Engineer: The target is small ribosomal subunit protein uS15 from Streptococcus: MAISKEKKNEIMAQYARHEGDTGSVEVQVAVLTWEINHLNDHIKQHKKDHATYRGLMKKIGRRRNLLAYLRRTDVNRYRELIHSLGLRR

The starting binder is this nanobody: QVQLQESGGGLVQPGGSLRLSCAASGFTVSFKTMSWVRQAPGEGREWVSGINSVVDHTDYADSVKGRFTIARDNVKNTLYLLMDSLKSDDTAVYYCAKNKRALLYLSESNYDSWGQGTQVTVSS

Co-folded model of the target and the binder:
């Protein structure tokens, strides 16, 4: 399932660190979190969709790496981000 | 044009409950991070609670955690604050606010729209 352009733009605007920010860790993690949740819901109803499952695992891995990077480079930004999204570390 | 209108405030005794409402127009509440912010007499504004648009995550100031619940009704395009176990320290004008960004709940520069406020008074 692909995120709509409208929804992606709203998420990016709300997690941007400054005007025009489309690539910060916060923006990328927020978009990935939406996508992960929607793909999880899809896979619950289509358990044999192995291609979507592999794509989901890649997104989870990418989010984990981005969060690990942010945690070691700016722990305050990391804490704000995980609180905002309800993530557990 | 964005508009926010709070209601549901009133006078209540300690231990009582209230449900605040914030009717929104000019935008879709479920697409934006929204906050409740309060201001006691002679005090600055204090962030109370927020709900984001990504996973409907809610967060609360420590002073209200466990007693207040933020919720929204996407059909009515309305934000709510359910307040239980009210204390005299909760006396304030309560504002509904639309966040510019989800990450800076406490900064006044993070809000681009405010309601007129609704008075909550907790006294015996």
């Amino acid at each position: 399932m692909a995120i709509s352009k409208e929804k992606k733009n709203e998420i990016m605007a709300q997690y941007a660190r400054h005007e025009g920010d489309t690539g910060s860790v916060e923006v990328q993690v927020a978009v990935l979190t939406w996508e992960i949740n929607h793909l999880n819901d899809h896979i619950k109803q289509h358990k044999k969709d192995h291609a979507t499952y592999r794509g989901l695992m890649k997104k989870i891995g990418r989010r984990r790496n981005l969060l690990a990077y942010l945690r070691r480079t700016d722990v305050n930004r990391y804490r704000e981000l995980i609180h905002s999204l309800g993530l557990r570390r | 044009q964005v508009q926010l209108q709070e209601s549901g405030g009133g006078l209540v005794q300690p231990g009582g409950s209230l449900r605040l409402s914030c009717a929104a127009s000019g935008f879709t509440v479920s697409f934006k991070t929204m906050s409740w912010v309060r201001q006691a007499p002679g005090e600055g504004r204090e962030w109370v609670s927020g709900i984001n648009s990504v996973v409907d995550h809610t967060d609360y100031a420590d002073s209200v955690k466990g007693r207040f619940t933020i919720a929204r009704d996407n059909v009515k395009n309305t934000l709510y604050l359910l307040m239980d176990s009210l204390k005299s320290d909760d006396t304030a004008v309560y504002y509904c606010a639309k966040n510019k960004r989800a990450l800076l709940y406490l900064s006044e520069s993070n809000y681009d729209s405010w309601g007129q406020g609704t008075q909550v008074t907790v006294s015996s």

How does it sit, numbering each chain sequentially rather than by an antibody scheme?

Analyst: All structures and binding outcomes here are computed, not measured. The nanobody covers a mostly helical surface. CDR1 meets target Glu10 and Gln14. CDR2 sets Val54 among target Ile11, Tyr15, Thr33, Trp34 and Leu85, and follows the target from His83 to Gly86. CDR3 lies against target Gln14, Tyr15 and Ala16.

Engineer: What does Asn52 to Leu do in CDR2?

Analyst: It is predicted to impair binding. Asn52 hydrogen-bonds to the backbone of target Ser84, which a leucine side chain cannot do. The mutant cannot be placed reliably, so its contacts are unknown.

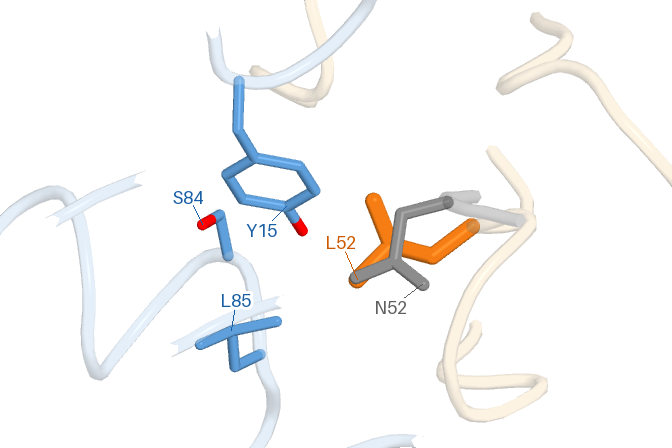
Asn52 to Leu, with the old side chain gray, the new one orange, and target Tyr15, Ser84 and Leu85 blue. These views use one predicted model apiece and draw its polar contacts as dashes; the text counts only contacts that most of the models share.

Engineer: And Phe31 to Tyr, in CDR1?

Analyst: Predicted binding is about level, so the starting design stays. Either ring rests on target Glu10, and the backbone bond to target Gln14 persists. The hydroxyl seems to add little.

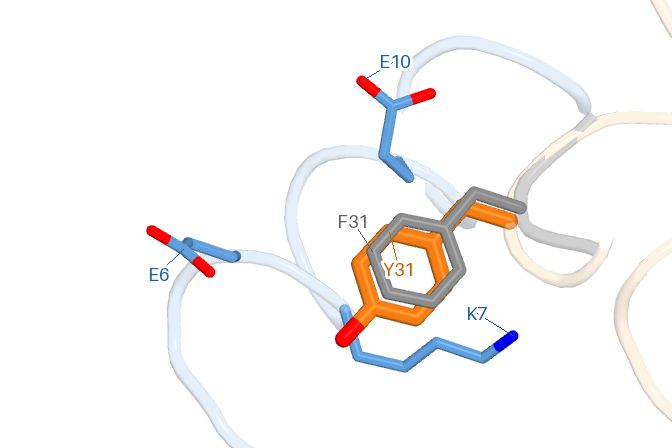
Phe31 to Tyr beside target Glu6, Lys7 and Glu10.

Engineer: What about Val55 to Thr in CDR2?

Analyst: That is a large predicted gain, and it becomes the running best. Threonine keeps valine's shape and its contact with target Leu85, but also hydrogen-bonds to that residue's backbone. Binder Asn52 gains a bond to target Ser84. These apparently outweigh the contacts lost by binder His57 and Leu103.

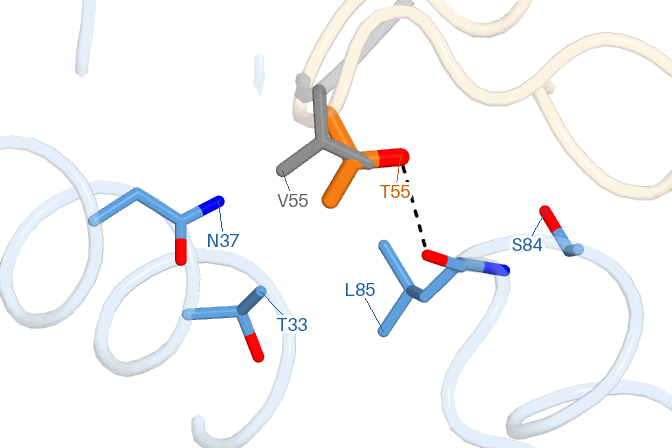
Val55 to Thr with target Thr33, Asn37, Ser84 and Leu85.

Engineer: How about Val54 to Leu in CDR2 with Leu103 to Asp in CDR3?

Analyst: The mutant comes out far behind in the prediction. Leu54 adds bulk in the same hydrophobic patch, while Asp103 leaves target Glu80 and sits near the like-charged target Glu26. Binder Lys32 also loses its salt bridge to target Glu10. Crowding or repulsion could be responsible.

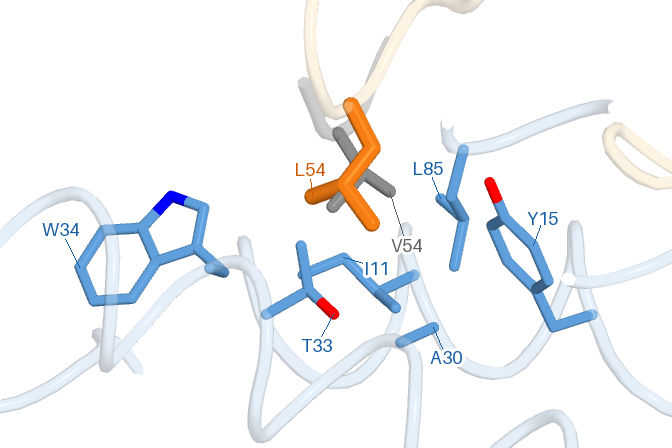
Val54 to Leu among target Ile11, Tyr15, Trp34 and Leu85.

Engineer: And Val54 to Trp alone?

Analyst: It is a far poorer predicted binder, with no dependable placement. Valine nestles among target Ile11, Tyr15, Trp34 and Leu85, where an indole is probably too large.

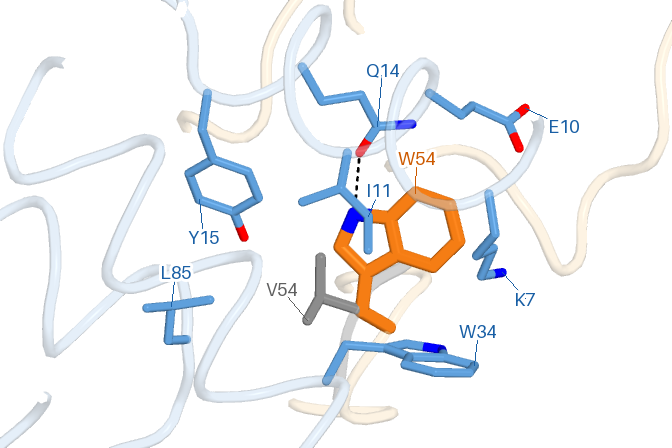
Val54 to Trp with target Ile11, Tyr15, Trp34 and Leu85.

Engineer: What happens with Leu103 to Tyr?

Analyst: It is predicted to improve binding, and joins Thr55 in the running best. Leucine touches target Glu80, whereas tyrosine also reaches target Tyr15 and Ser84. A broad ring with a polar tip plausibly suits this partly aromatic, partly polar surface.

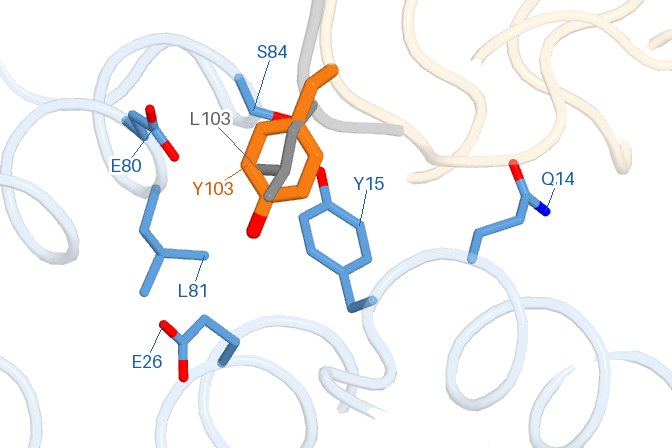
Leu103 to Tyr near target Tyr15, Glu80 and Ser84.

Engineer: What of Ser30 to Asp with Lys32 to Leu, both in CDR1?

Analyst: Together they give a predicted loss. Residue 30 keeps its backbone bond to target Lys7, but Leu32 replaces the salt bridge to target Glu10 with packing on Glu10 and Gln14. Binder Phe31 loses its backbone bond to target Gln14. Neither edit can be blamed alone.

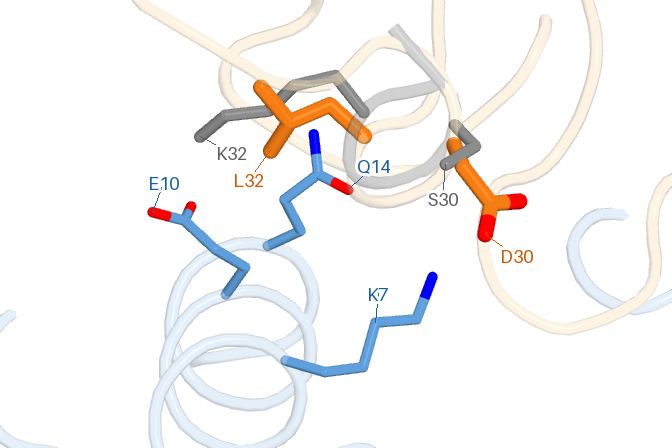
Ser30 to Asp and Lys32 to Leu with target Lys7, Glu10 and Gln14.

Engineer: How does Tyr103 to Arg fare?

Analyst: It comes out behind in the prediction. Arginine forms a salt bridge with target Glu80 but gives up the ring's packing, including on target Tyr15 and Ser84. Coverage seems worth more here than charge pairing.

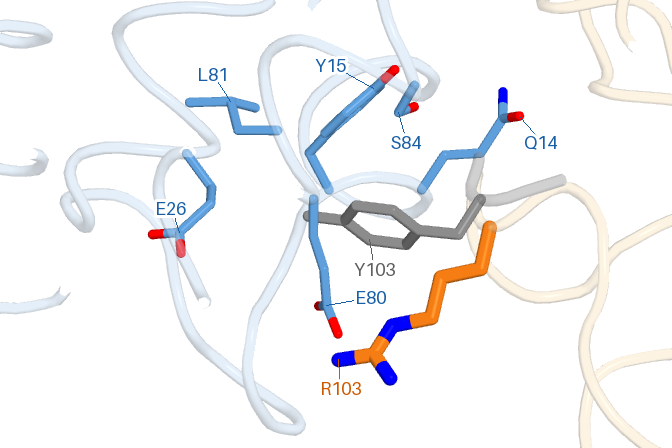
Tyr103 to Arg near target Tyr15, Glu80 and Ser84.

Engineer: And Arg101 to Val, also in CDR3?

Analyst: This mutant is a poorer predicted binder. Arginine hydrogen-bonds to the backbone of target Ala16, while valine only grazes target Gln14, probably lacking the reach and polarity. Bonds from binder Asn52 and Ala102 to target Ser84 also go.

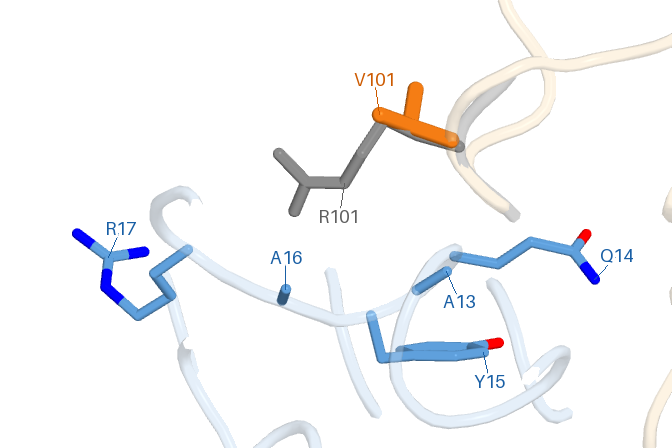
Arg101 to Val beside target Gln14, Ala16 and Arg17.

Engineer: What does His57 to Tyr do in CDR2?

Analyst: The prediction hardly moves, so histidine stays. Both rings lie against target Leu85 and Gly86, which may make them near equivalents.

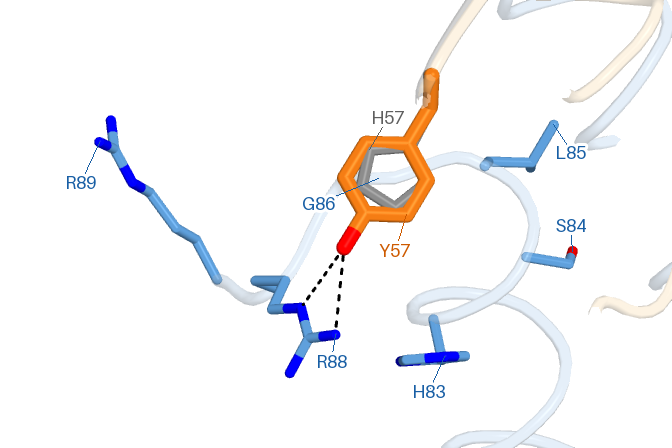
His57 to Tyr with target His83, Leu85 and Gly86.

Engineer: And Asp59 to Gln in the same loop?

Analyst: Predicted binding is essentially unchanged, and aspartate stays. Its hydrogen bond to target His83 gives way to glancing contact, so that bond looks dispensable, though a new one from binder Thr33 to target Gln14 may compensate.

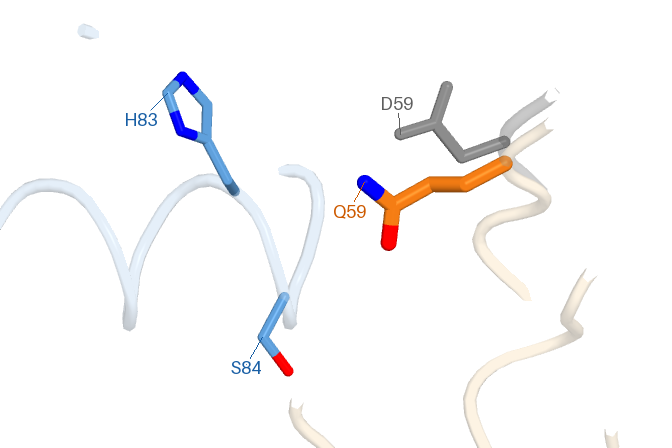
Asp59 to Gln beside target His83 and Ser84.

Engineer: What about Ser30 to Glu?

Analyst: It roughly ties in the prediction and is not kept. The backbone bond to target Lys7 fades to a light touch, while binder Thr33 gains a bond to target Gln14. Position 30 seems peripheral.

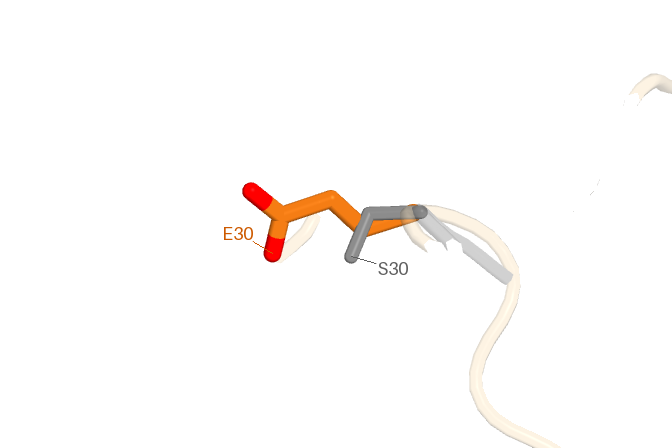
Ser30 to Glu, with no target residue near enough to draw.

Engineer: What happens with Thr55 to Val?

Analyst: The reversion brings a large predicted loss. Valine cannot bond to the backbone of target Leu85 and only brushes that residue, and binder Asn52 loses a bond to target Ser84. With the side chains so alike in size, this points to the hydroxyl.

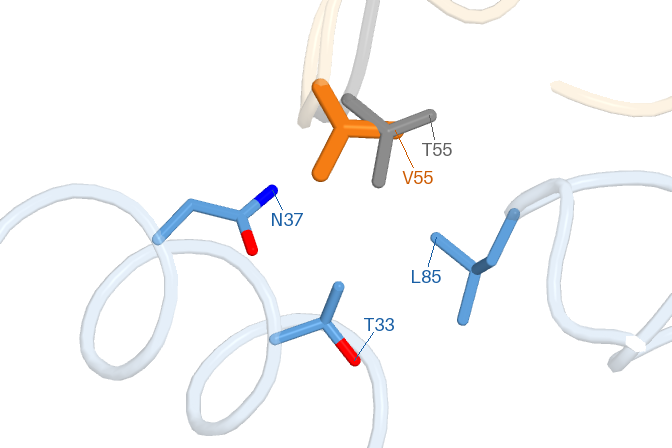
Thr55 to Val with target Thr33, Asn37 and Leu85.

Engineer: And Lys32 to Tyr with Asn52 to Asp?

Analyst: The pair is predicted to impair binding greatly. Tyr32 trades the salt bridge to target Glu10 for a hydrogen bond and packing. Asp52 still bonds to target Tyr15 but no longer to Ser84, perhaps because it lacks asparagine's donor group. The two effects cannot be separated here.

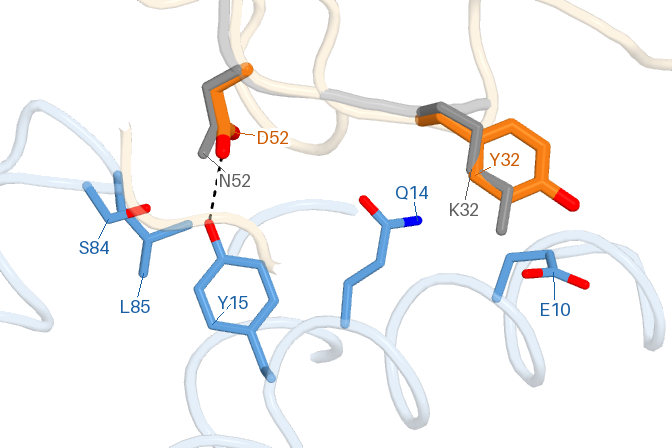
Lys32 to Tyr and Asn52 to Asp with target Glu10, Tyr15 and Ser84.

Engineer: How does Ser53 to Tyr do in CDR2?

Analyst: It falls behind in the prediction. Serine hydrogen-bonds to target Gln14. Tyrosine loses that bond, though it bonds to target Lys7 and lies against Glu10, Ile11 and Gln14. Binder Ser30 and Phe31 lose contacts, suggesting that the ring displaces CDR1.

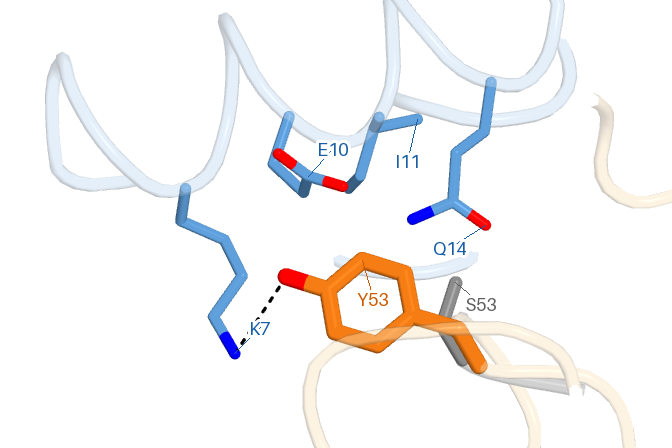
Ser53 to Tyr among target Lys7, Glu10, Ile11 and Gln14.

Engineer: What about Thr55 to Tyr?

Analyst: That makes a much poorer predicted binder. Tyrosine reaches target Trp34, Asn37 and His38 and hydrogen-bonds to Asp41, but leaves Leu85. The hydroxyl apparently needs threonine's short reach to meet the target backbone.

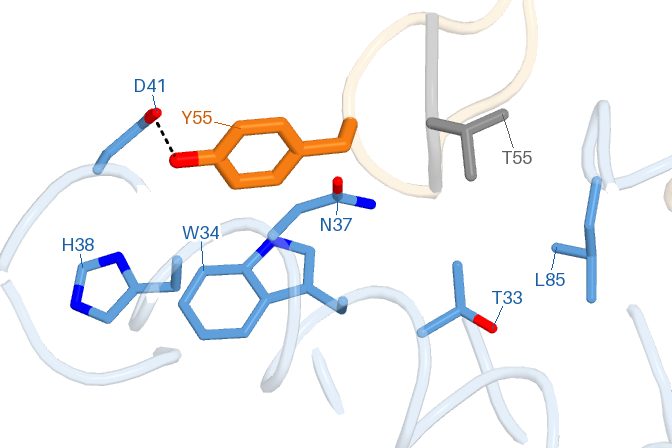
Thr55 to Tyr with target Trp34, Asn37, His38, Asp41 and Leu85.

Engineer: And Phe31 to Ser with Lys32 to Tyr?

Analyst: This mutant comes out ahead in the prediction and becomes the running best. Ser31 sheds the ring's packing on target Glu6, Lys7 and Glu10 but keeps the backbone bond to target Gln14. Tyr32 rests on that glutamine, and the salt bridge to target Glu10 disappears, as do several nearby backbone bonds. The contacts do not explain the result, and neither edit earns the credit alone.

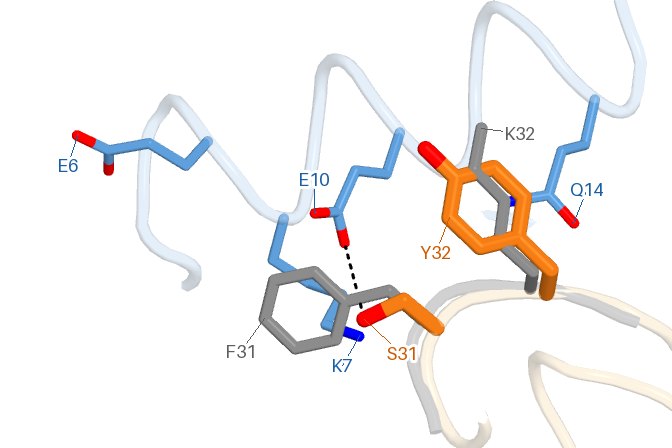
Phe31 to Ser and Lys32 to Tyr with target Glu6, Lys7, Glu10 and Gln14.

Engineer: What of His57 to Thr with Ala102 to Tyr, in CDR2 and CDR3?

Analyst: The predicted loss is large. Thr57 gains a bond to the backbone of target Leu85, but Tyr102 loses alanine's backbone bonds to target Gln14 and Ser84. Its bulk may push CDR3 out of place, although either edit could contribute.

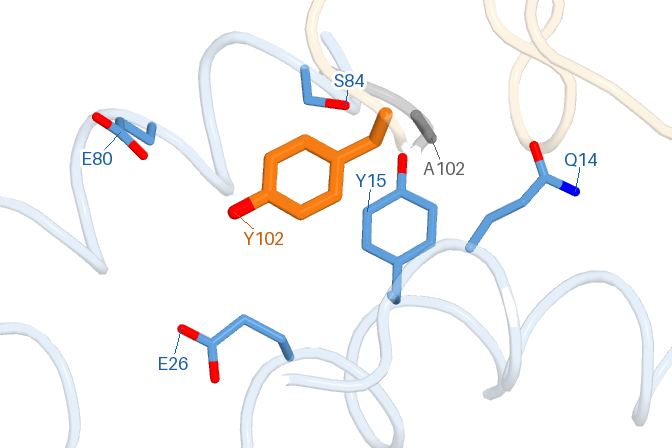
Ala102 to Tyr near target Gln14, Tyr15 and Ser84.

Engineer: And Asn52 to Phe in CDR2 with Lys100 to Trp in CDR3?

Analyst: They are predicted to impair binding severely. Phe52 touches target Ser84 without asparagine's hydrogen bonds to it and to target Tyr15. Residue 100 only skims the target either way. The lost bonds are the likelier cause, but the edits are not isolated.

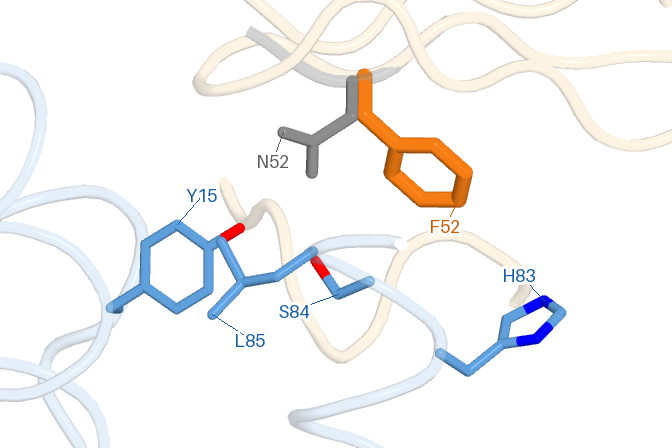
Asn52 to Phe with target Tyr15, His83, Ser84 and Leu85.

Engineer: Which design is best overall?

Analyst: The one carrying Phe31 to Ser, Lys32 to Tyr, Val55 to Thr and Leu103 to Tyr. It is a far better predicted binder than the start, with a confidently modelled interface: QVQLQESGGGLVQPGGSLRLSCAASGFTVSSYTMSWVRQAPGEGREWVSGINSVTDHTDYADSVKGRFTIARDNVKNTLYLLMDSLKSDDTAVYYCAKNKRAYLYLSESNYDSWGQGTQVTVSS

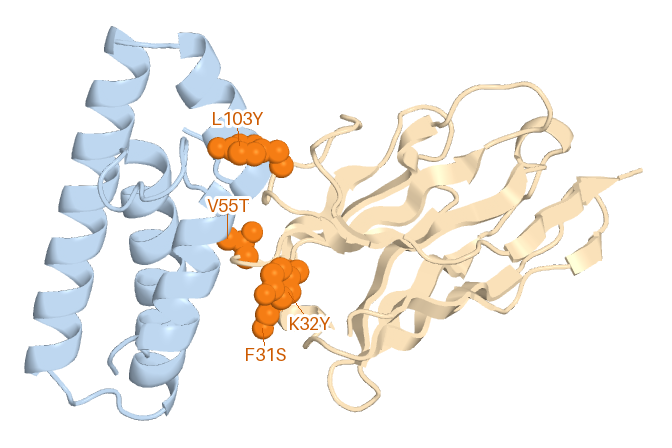
The final complex, with the target pale blue, the binder pale orange and the changed side chains as orange spheres.

Engineer: What does this target want from a binder?

Analyst: The predictions favor compact CDR2 side chains with well-placed hydrogen bonds. The clearest case is Thr55, bonding to the backbone of target Leu85. Binder Asn52 offers an amide to target Tyr15 and Ser84, Ser53 a small hydroxyl to target Gln14, and Val54 a modest hydrophobic group to the patch around target Ile11 and Trp34.

In CDR3 they favor Arg101 reaching the target backbone, an aromatic Tyr103, and probably a small residue at 102. In CDR1 they favor Ser31 and Tyr32 as a pair against target Gln14, with no need for a salt bridge. Binder positions 30, 57 and 59 tolerate some change.

They argue against bulky rings at binder positions 53 to 55, against removing the hydrogen-bonding groups at 52, 55 or 101, and against exchanging the ring at 103 for a charge.